Engineer: The target is a phosphate transport regulator from Gemmatimonadota, possibly just one domain of it.

Its sequence is: MKLFSKDETFFDHFRGLAVHISEAATLLRTLFENPANAAQISVQIKKVETDGDAIVHLINQRIDTSFVTPLDREDIHMLAKRLDNVIDLINGASRRVVMFRVTAPRDGGVQMADVLVRAGKEILQAVGNISKRQRMMEHGRAVKMLEEEGDVLYAQAVGALFEKDEPAIEVLKWKEIFDALEEAIDECEDVSNTLESIALKNS

The starting minibinder, 73 residues long, is: DIVVLVYNLSEEVLPPILEPLKDIDVIDVDVYVNDDGNEYIFIRVTPGILLLIIIEDDGNITLYVIIDEDDDD

Backbone model:
């Protein structure tokens, strides 16, 4: 018979959310590599988002039924919300590509989605090492460096939209899409900050 | 669903159209100038409403209103 402590259960759920971030980000990169297939890929991203919502529900149920939790209940809620927000924002970027009927790729979209893939991998590692502060902070720093890379890519991508031969409607569409991508990358940094706060409080 | 409304305006018409925004705290304003000198003003009114105002050197003004009537209740 195997008995999981309540501490392990919450952390298993956090890892599950981090896995879903990686899945959603990988799908998003594929979507930006071939936006002509965006409608099909967006359905898959929505399913990942729905599966993430289910994990958040399990976390909330466990908070409600647990007399003692391994972390402050507010910290558990905040981390779950931050992880889920990343998936939500990835889905939002995907939806914009579909709704604007974008069919041709842009390097900025692919590059920023790739940052999300790499950030998702570092988040998974950070979550998996939440009890090992030095290891967690190493991965948290990697996420922050990726956010800085995302900032540079965002500025380059947006700047390119204002070269003089771009139709106004294309500028509008892609500004919205790049903003959505940058917001998702930003949320990855917020996940890292939340993890660091939790790790320092519980060392 | 996304609704995109496009208006070609004069300088005289633009201020009355924007008047309702005076009493609203918008989320964000971004301003860019392209290589032709045309000014692009992005105004995020709410998460679901974006305005783009393009002001050309010749005085032509185009207003885009983007409404994401979204979505999942």
């Amino acid at each position: 018979m195997k008995l999981f402590s309540k501490d392990e259960t919450f952390f298993d759920h956090f890892r599950g959310l981090a896995v879903h971030i990686s899945e959603a980000a990988t799908l998003l990169r594929t979507l930006f590599e071939n936006p002509a297939n965006a409608a099909q890929i967006s359905v898959q991203i929505k399913k990942v988002e729905t599966d993430g919502d289910a994990i958040v529900h399990l976390i909330n149920q466990r908070i409600d039924t647990s007399f003692v939790t391994p972390l402050d209940r507010e910290d558990i809620h905040m981390l779950a919300k931050r992880l889920d927000n990343v998936i939500d924002l990835i889905n939002g970027a995907s939806r914009r590509v579909v709704m604007f009927r974008v069919t041709a790729p842009r390097d900025g979209g692919v590059q920023m989605a790739d940052v999300l893939v790499r950030a998702g991998k570092e988040i998974l590692q950070a979550v998996g090492n939440i009890s090992k502060r030095q290891r967690m902070m190493e991965h948290g720093r990697a996420v922050k460096m990726l956010e800085e890379e995302g900032d540079v890519l965002y500025a380059q991508a947006v700047g390119a939209l204002f070269e003089k031969d771009e139709p106004a409607i294309e500028v509008l569409k892609w500004k919205e899409i790049f903003d959505a991508l940058e917001e998702a990358i930003d949320e990855c940094e917020d996940v890292s900050n939340t993890l660091e706060s939790i790790a320092l409080k519980n060392s | 669903d996304i609704v995109v409304l496009v208006y070609n305006l004069s300088e005289e018409v633009l201020p009355p159209i924007l008047e309702p925004l005076k009493d609203i705290d918008v989320i964000d304003v971004d301003v860019y100038v392209n290589d032709d000198g045309n000014e692009y003003i992005f105004i995020r009114v709410t998460p679901g409403i974006l305005l783009l105002i393009i002001i050309e050197d010749d005085g032509n003004i185009t207003l885009y209103v983007i409404i994401d009537e979204d979505d999942d209740d």

What is the site like?

Analyst: Every structure and effect here is computed, with no binding measurements behind it. The site is mostly helical. Its hydrophobic residues, including F100, F162 and L172, lie among charged ones such as R95, K175, E176 and D179, beside a loop running from E163 to E166. The binder lays its strands across this surface. Each mutant is compared with the parent, meaning the best design so far.

Engineer: What do the binder edits D36S and I66L do?

Analyst: They give a large predicted gain, and this mutant becomes the parent. Loop residue 36 trades contact with the target's K164 for a hydrogen bond to D165. On strand 5, isoleucine meets only the target's L172, while leucine also reaches F100 and E176. The binder's N34 gains a hydrogen bond to D165 and its R44 a salt bridge to D179, though its L50 eases off E176. Either edit could be responsible.

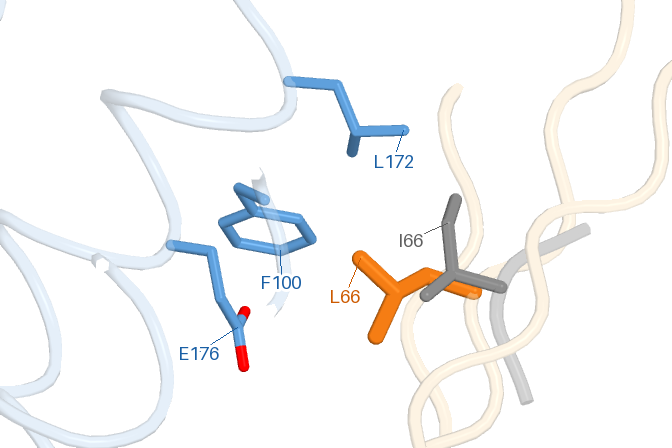
I66L is shown with the old side chain gray, the new one orange, and target residues F100, L172 and E176 blue. These views use one predicted model apiece and draw its polar contacts as dashes; only those that persist from model to model count as bonds in the text.

Engineer: How about N34F with R44K?

Analyst: That pair is predicted to destabilize the complex severely. In the parent, N34 on strand 2 touches the target's F162 and hydrogen-bonds to D165, while R44 on strand 3 pairs with E176 and D179. The mutant cannot be placed reliably, so there are no new contacts to interpret.

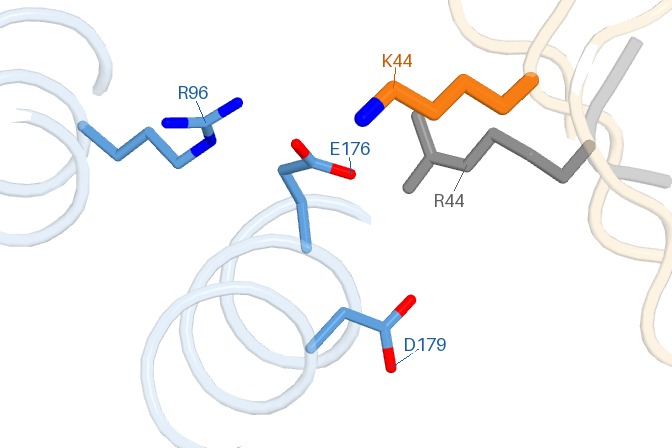
R44K is shown with target residues R96, E176 and D179.

Engineer: And L52S with Y64R?

Analyst: A large predicted loss. L52 on strand 4 and Y64 on strand 5 both cover the target's L172, and Y64 also meets A168. The mutant sits differently, with serine making no lasting contact and arginine pairing with the target's E23. Polar replacements probably suit the original hydrophobic patch poorly.

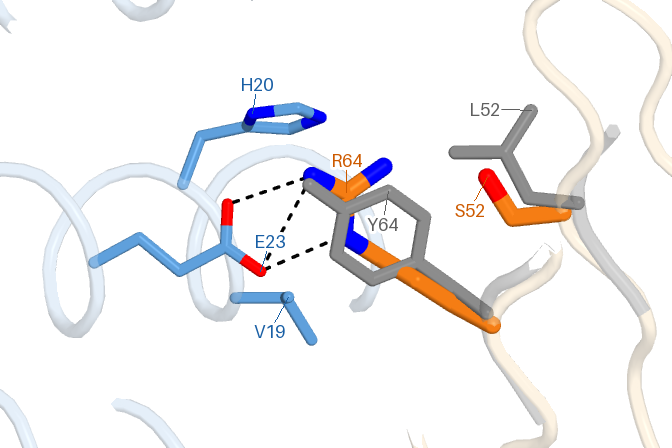
Y64R and L52S appear with target residues V19, H20 and E23, the old binder overlaid on the new pose.

Engineer: What happens with Y32A and L50A?

Analyst: The predicted loss is large, and no dependable pose emerges. Y32 on strand 2 normally rests against the target's V158, F162 and K175, whereas L50 on strand 4 only grazes L172 and E176. Removing the ring seems the likelier cause, though the edits are not separated.

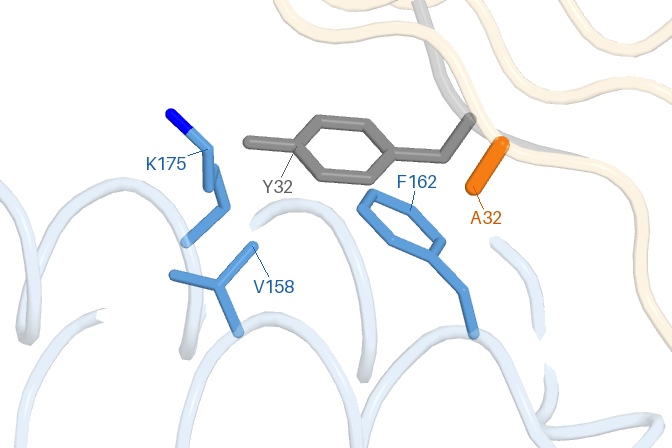
Y32A is shown with target residues V158, F162 and K175.

Engineer: Suppose R44K comes with D73N.

Analyst: This mutant is predicted to destabilize the complex. Lysine keeps the salt bridge to the target's D179 but drops E176, perhaps because it lacks arginine's broad charged group. At the binder's tail, residue 73 leaves both the target's D88 and the like-charged E49. The binder's Y64 also shifts from L172 to I169, and its D68 loses R96.

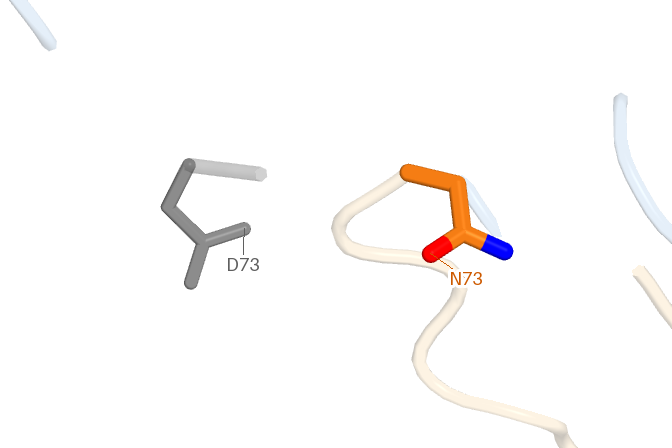
D73N is shown with the old binder overlaid on the new pose and no target residue near enough to draw.

Engineer: What about D35E and D72V?

Analyst: Predicted stability is essentially unchanged, so the parent stays. Loop residue 35 hydrogen-bonds to the target's F162 through the backbone, which glutamate preserves while losing contact with E163. In the tail, D72 only brushes the target's K46, and valine finds no regular partner.

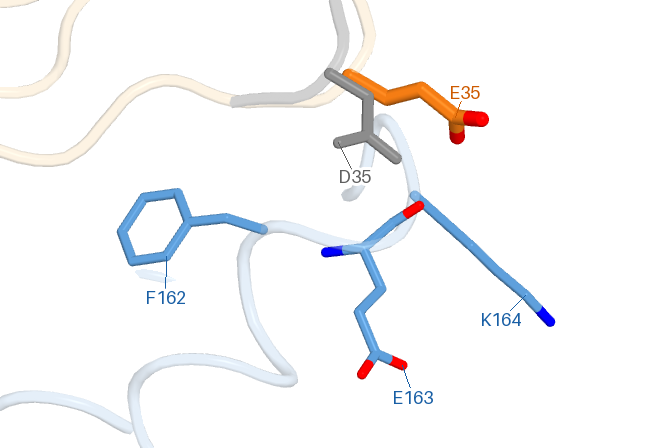
D35E is shown with target residues F162, E163 and K164.

Engineer: How do D68P and D73S fare?

Analyst: They are predicted to destabilize the complex greatly. D68 on strand 5 forms salt bridges with the target's R95 and R96, whereas proline merely skims M99. Serine at 73 gives up contact with the target's D88. The missing charge at 68 may matter, as may proline's poor fit in strands, but the tail edit could contribute.

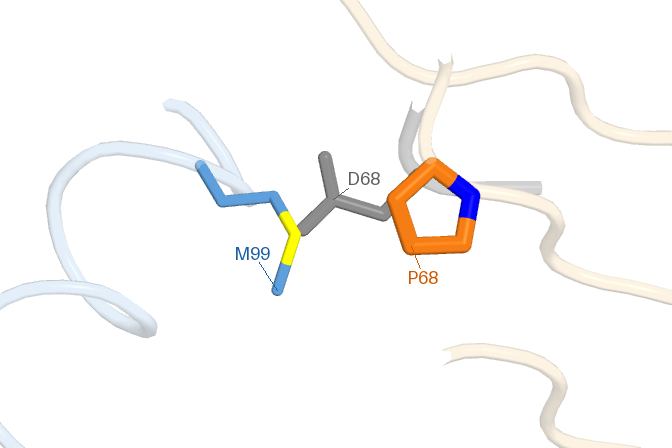
D68P appears with target residue M99, the old binder overlaid on the new pose.

Engineer: And Y32F with R44H?

Analyst: That is a predicted loss. Phenylalanine retains tyrosine's contacts with the target's V158, F162 and K175. Histidine, shorter than arginine and mostly neutral, replaces the salt bridges to E176 and D179 with a hydrogen bond to E176. This points toward position 44 without proving it.

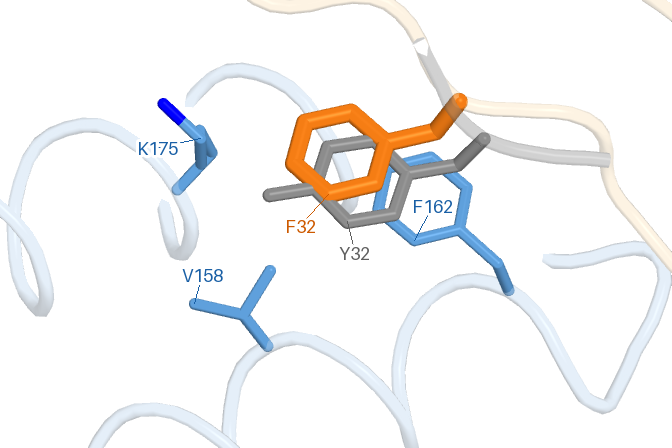
Y32F is shown with target residues V158, F162 and K175.

Engineer: What comes of Y32L and D73N?

Analyst: Together they are predicted to destabilize the complex. Leucine holds on to the target's F162 but misses V158 and K175, suggesting that a ring spans this surface better. Residue 73 moves from the target's D88 to L89. D73N appears in an earlier losing mutant too, so it may share the blame.

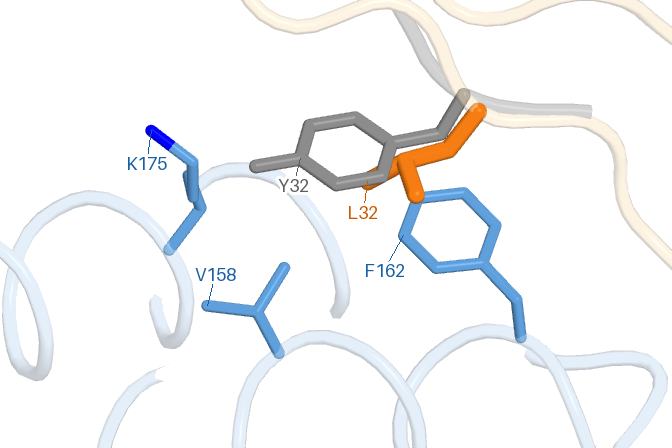
Y32L is shown with target residues V158, F162 and K175.

Engineer: How about Y40H and F42K?

Analyst: A large loss is predicted. These strand 3 aromatics both lie against the target's F162, with Y40 also meeting V171 and F42 meeting K175. The mutant's placement is uncertain, but losing hydrophobic cover and bringing lysine near K175 are plausible costs.

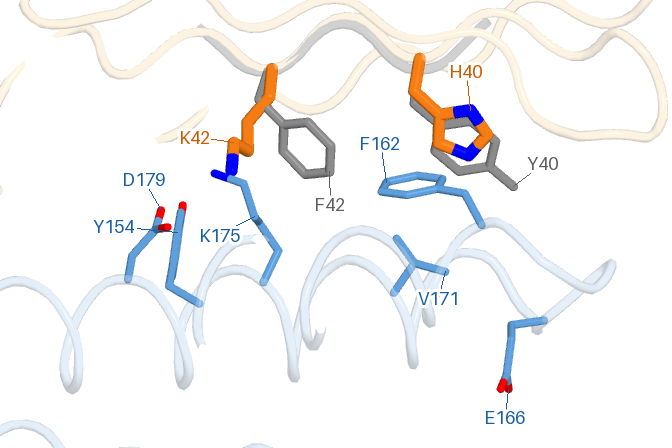
F42K and Y40H are overlaid on the earlier design's pose, with target residues including F162, V171 and K175.

Engineer: And Y40F with F42H, at the same positions?

Analyst: Again the predicted loss is large, with no trustworthy pose. Y40F removes only a hydroxyl, so I suspect the polar replacement of F42, which otherwise covers the target's F162. Neither mutant isolates that position, however.

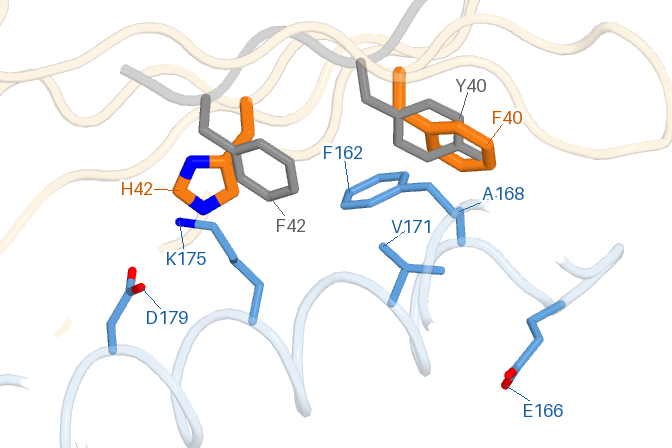
Y40F and F42H are shown with target residues including F162, A168, V171 and K175.

Engineer: What do Y7F and I54V do?

Analyst: They are predicted to stabilize the complex, and both carry forward into the parent. Residue 7 on strand 1 has no consistent target contact either way. On strand 4, the smaller valine touches the target's A168 more lightly than isoleucine does. The binder's Y40 now reaches A168 and its I2 reaches R96, but the edited residues' own contacts don't explain the gain.

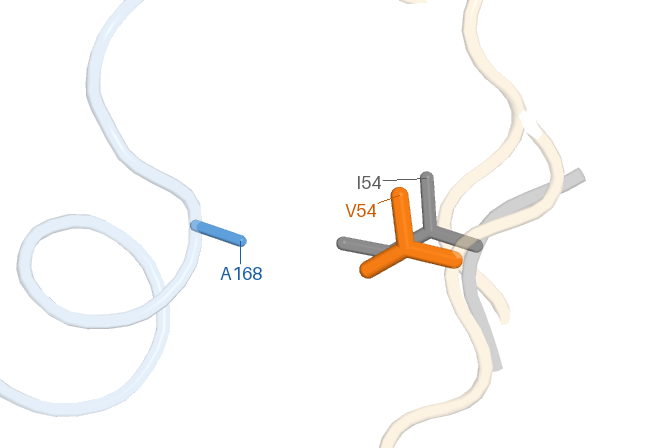
I54V is shown with target residue A168.

Engineer: Suppose that parent takes R44D and L66H.

Analyst: The result is a large predicted loss. Aspartate forfeits arginine's salt bridge to the target's E176 and is probably repelled by that acidic patch. Histidine at 66 keeps F100 and E176, even hydrogen-bonding to the latter, but loses L172, as does the binder's Y64.

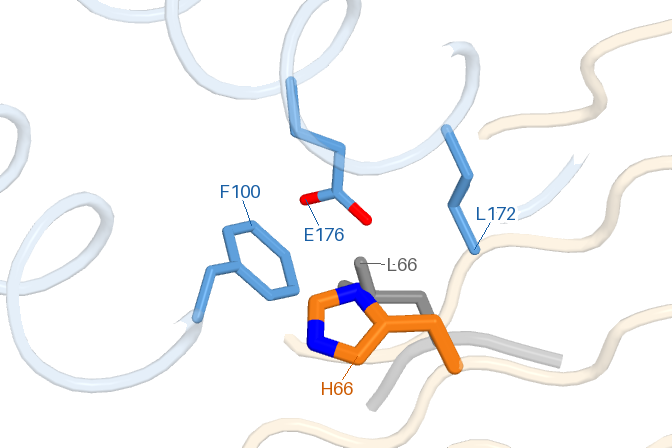
L66H is shown with target residues F100, L172 and E176.

Engineer: What happens with V4I and D35K?

Analyst: A predicted gain makes this mutant the parent. On strand 1, valine scarcely reaches the target's I169 and L172, while isoleucine, a carbon larger, settles against both. Lysine at 35 keeps the backbone hydrogen bond to F162 and lets go of E163. Fuller hydrophobic contact is a reasonable explanation, although the charge reversal may also help.

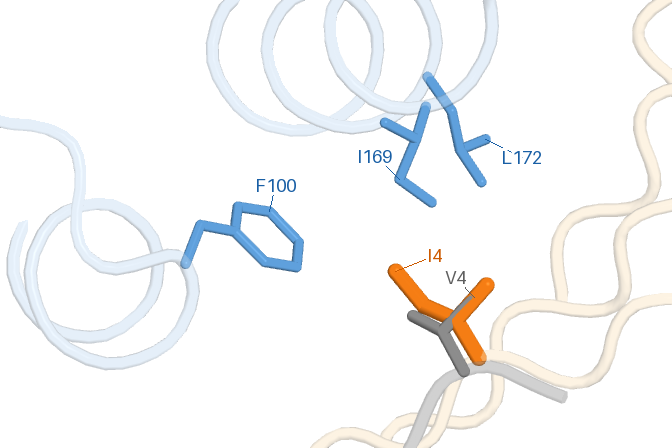
V4I is shown with target residues F100, I169 and L172.

Engineer: And N8T with E11K?

Analyst: The prediction is about neutral, and the parent is kept. Position 8 on strand 1 and position 11 on helix 1 make no persistent contact with the target before or after.

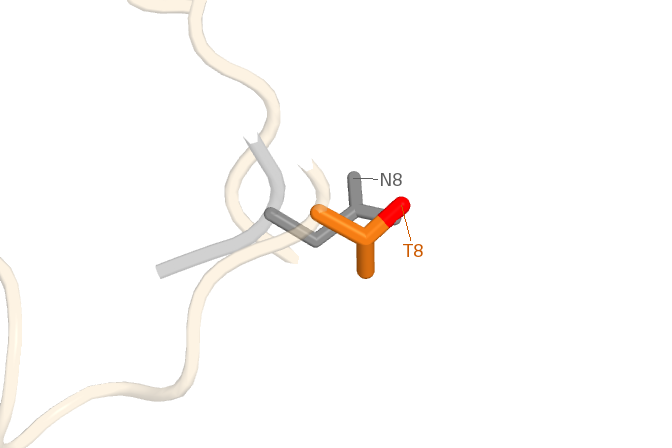
N8T is shown with no target residue near enough to draw.

Engineer: How do R44I and L66F fare?

Analyst: They are predicted to destabilize the complex sharply. Isoleucine cannot replace arginine's salt bridges to the target's E176 and D179. Phenylalanine keeps leucine's contacts with F100 and E176 but not L172, which the binder's L50 and Y64 also lose. The ring may fit poorly, though both replacements of L66 come with the removal of R44.

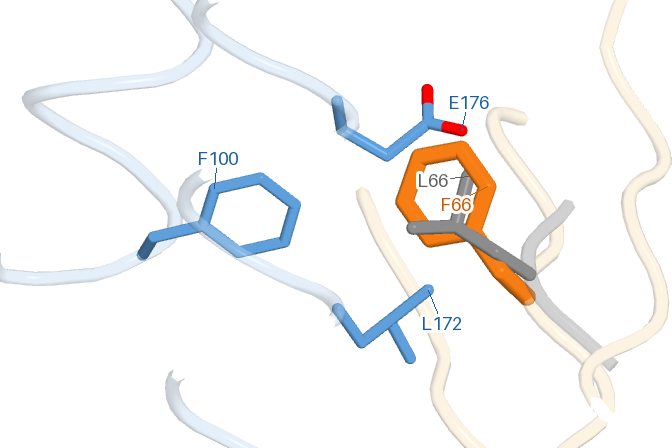
L66F is shown with target residues F100, L172 and E176.

Engineer: Which design is best overall?

Analyst: The one carrying V4I, Y7F, D35K, D36S, I54V and I66L. It shows a large predicted gain over the start and has a confidently modelled interface.

Its sequence is: DIVILVFNLSEEVLPPILEPLKDIDVIDVDVYVNKSGNEYIFIRVTPGILLLIVIEDDGNITLYVLIDEDDDD

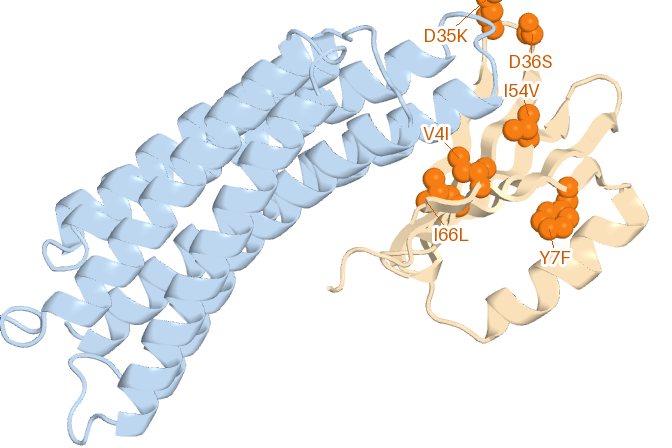
The whole final complex has the target pale blue, the binder pale orange, and side chains that differ from the start as orange spheres.

Engineer: So what does this target want from a binder?

Analyst: The predictions favor a hydrophobic sheet face with matched charges around it. The binder's I4, L50, L52, Y64 and L66 surround the target's L172, and I2 covers M99 and F100. Aromatics at binder positions 32, 40 and 42 gather around the target's F162.

Among polar contacts, the favored design has arginine at 44 for the target's E176 and D179, aspartate at 68 for R95 and R96, and aspartate at 30 for K175. Small hydrogen-bonding side chains at 34 and 36 meet the target's D165, while position 35 works through its backbone and accepts either charge.

The predictions argue against replacing R44, shrinking the ring at 32, putting proline at 68, or introducing polar side chains into the hydrophobic face. Because the edits all come in pairs, each preference for a single position remains an inference.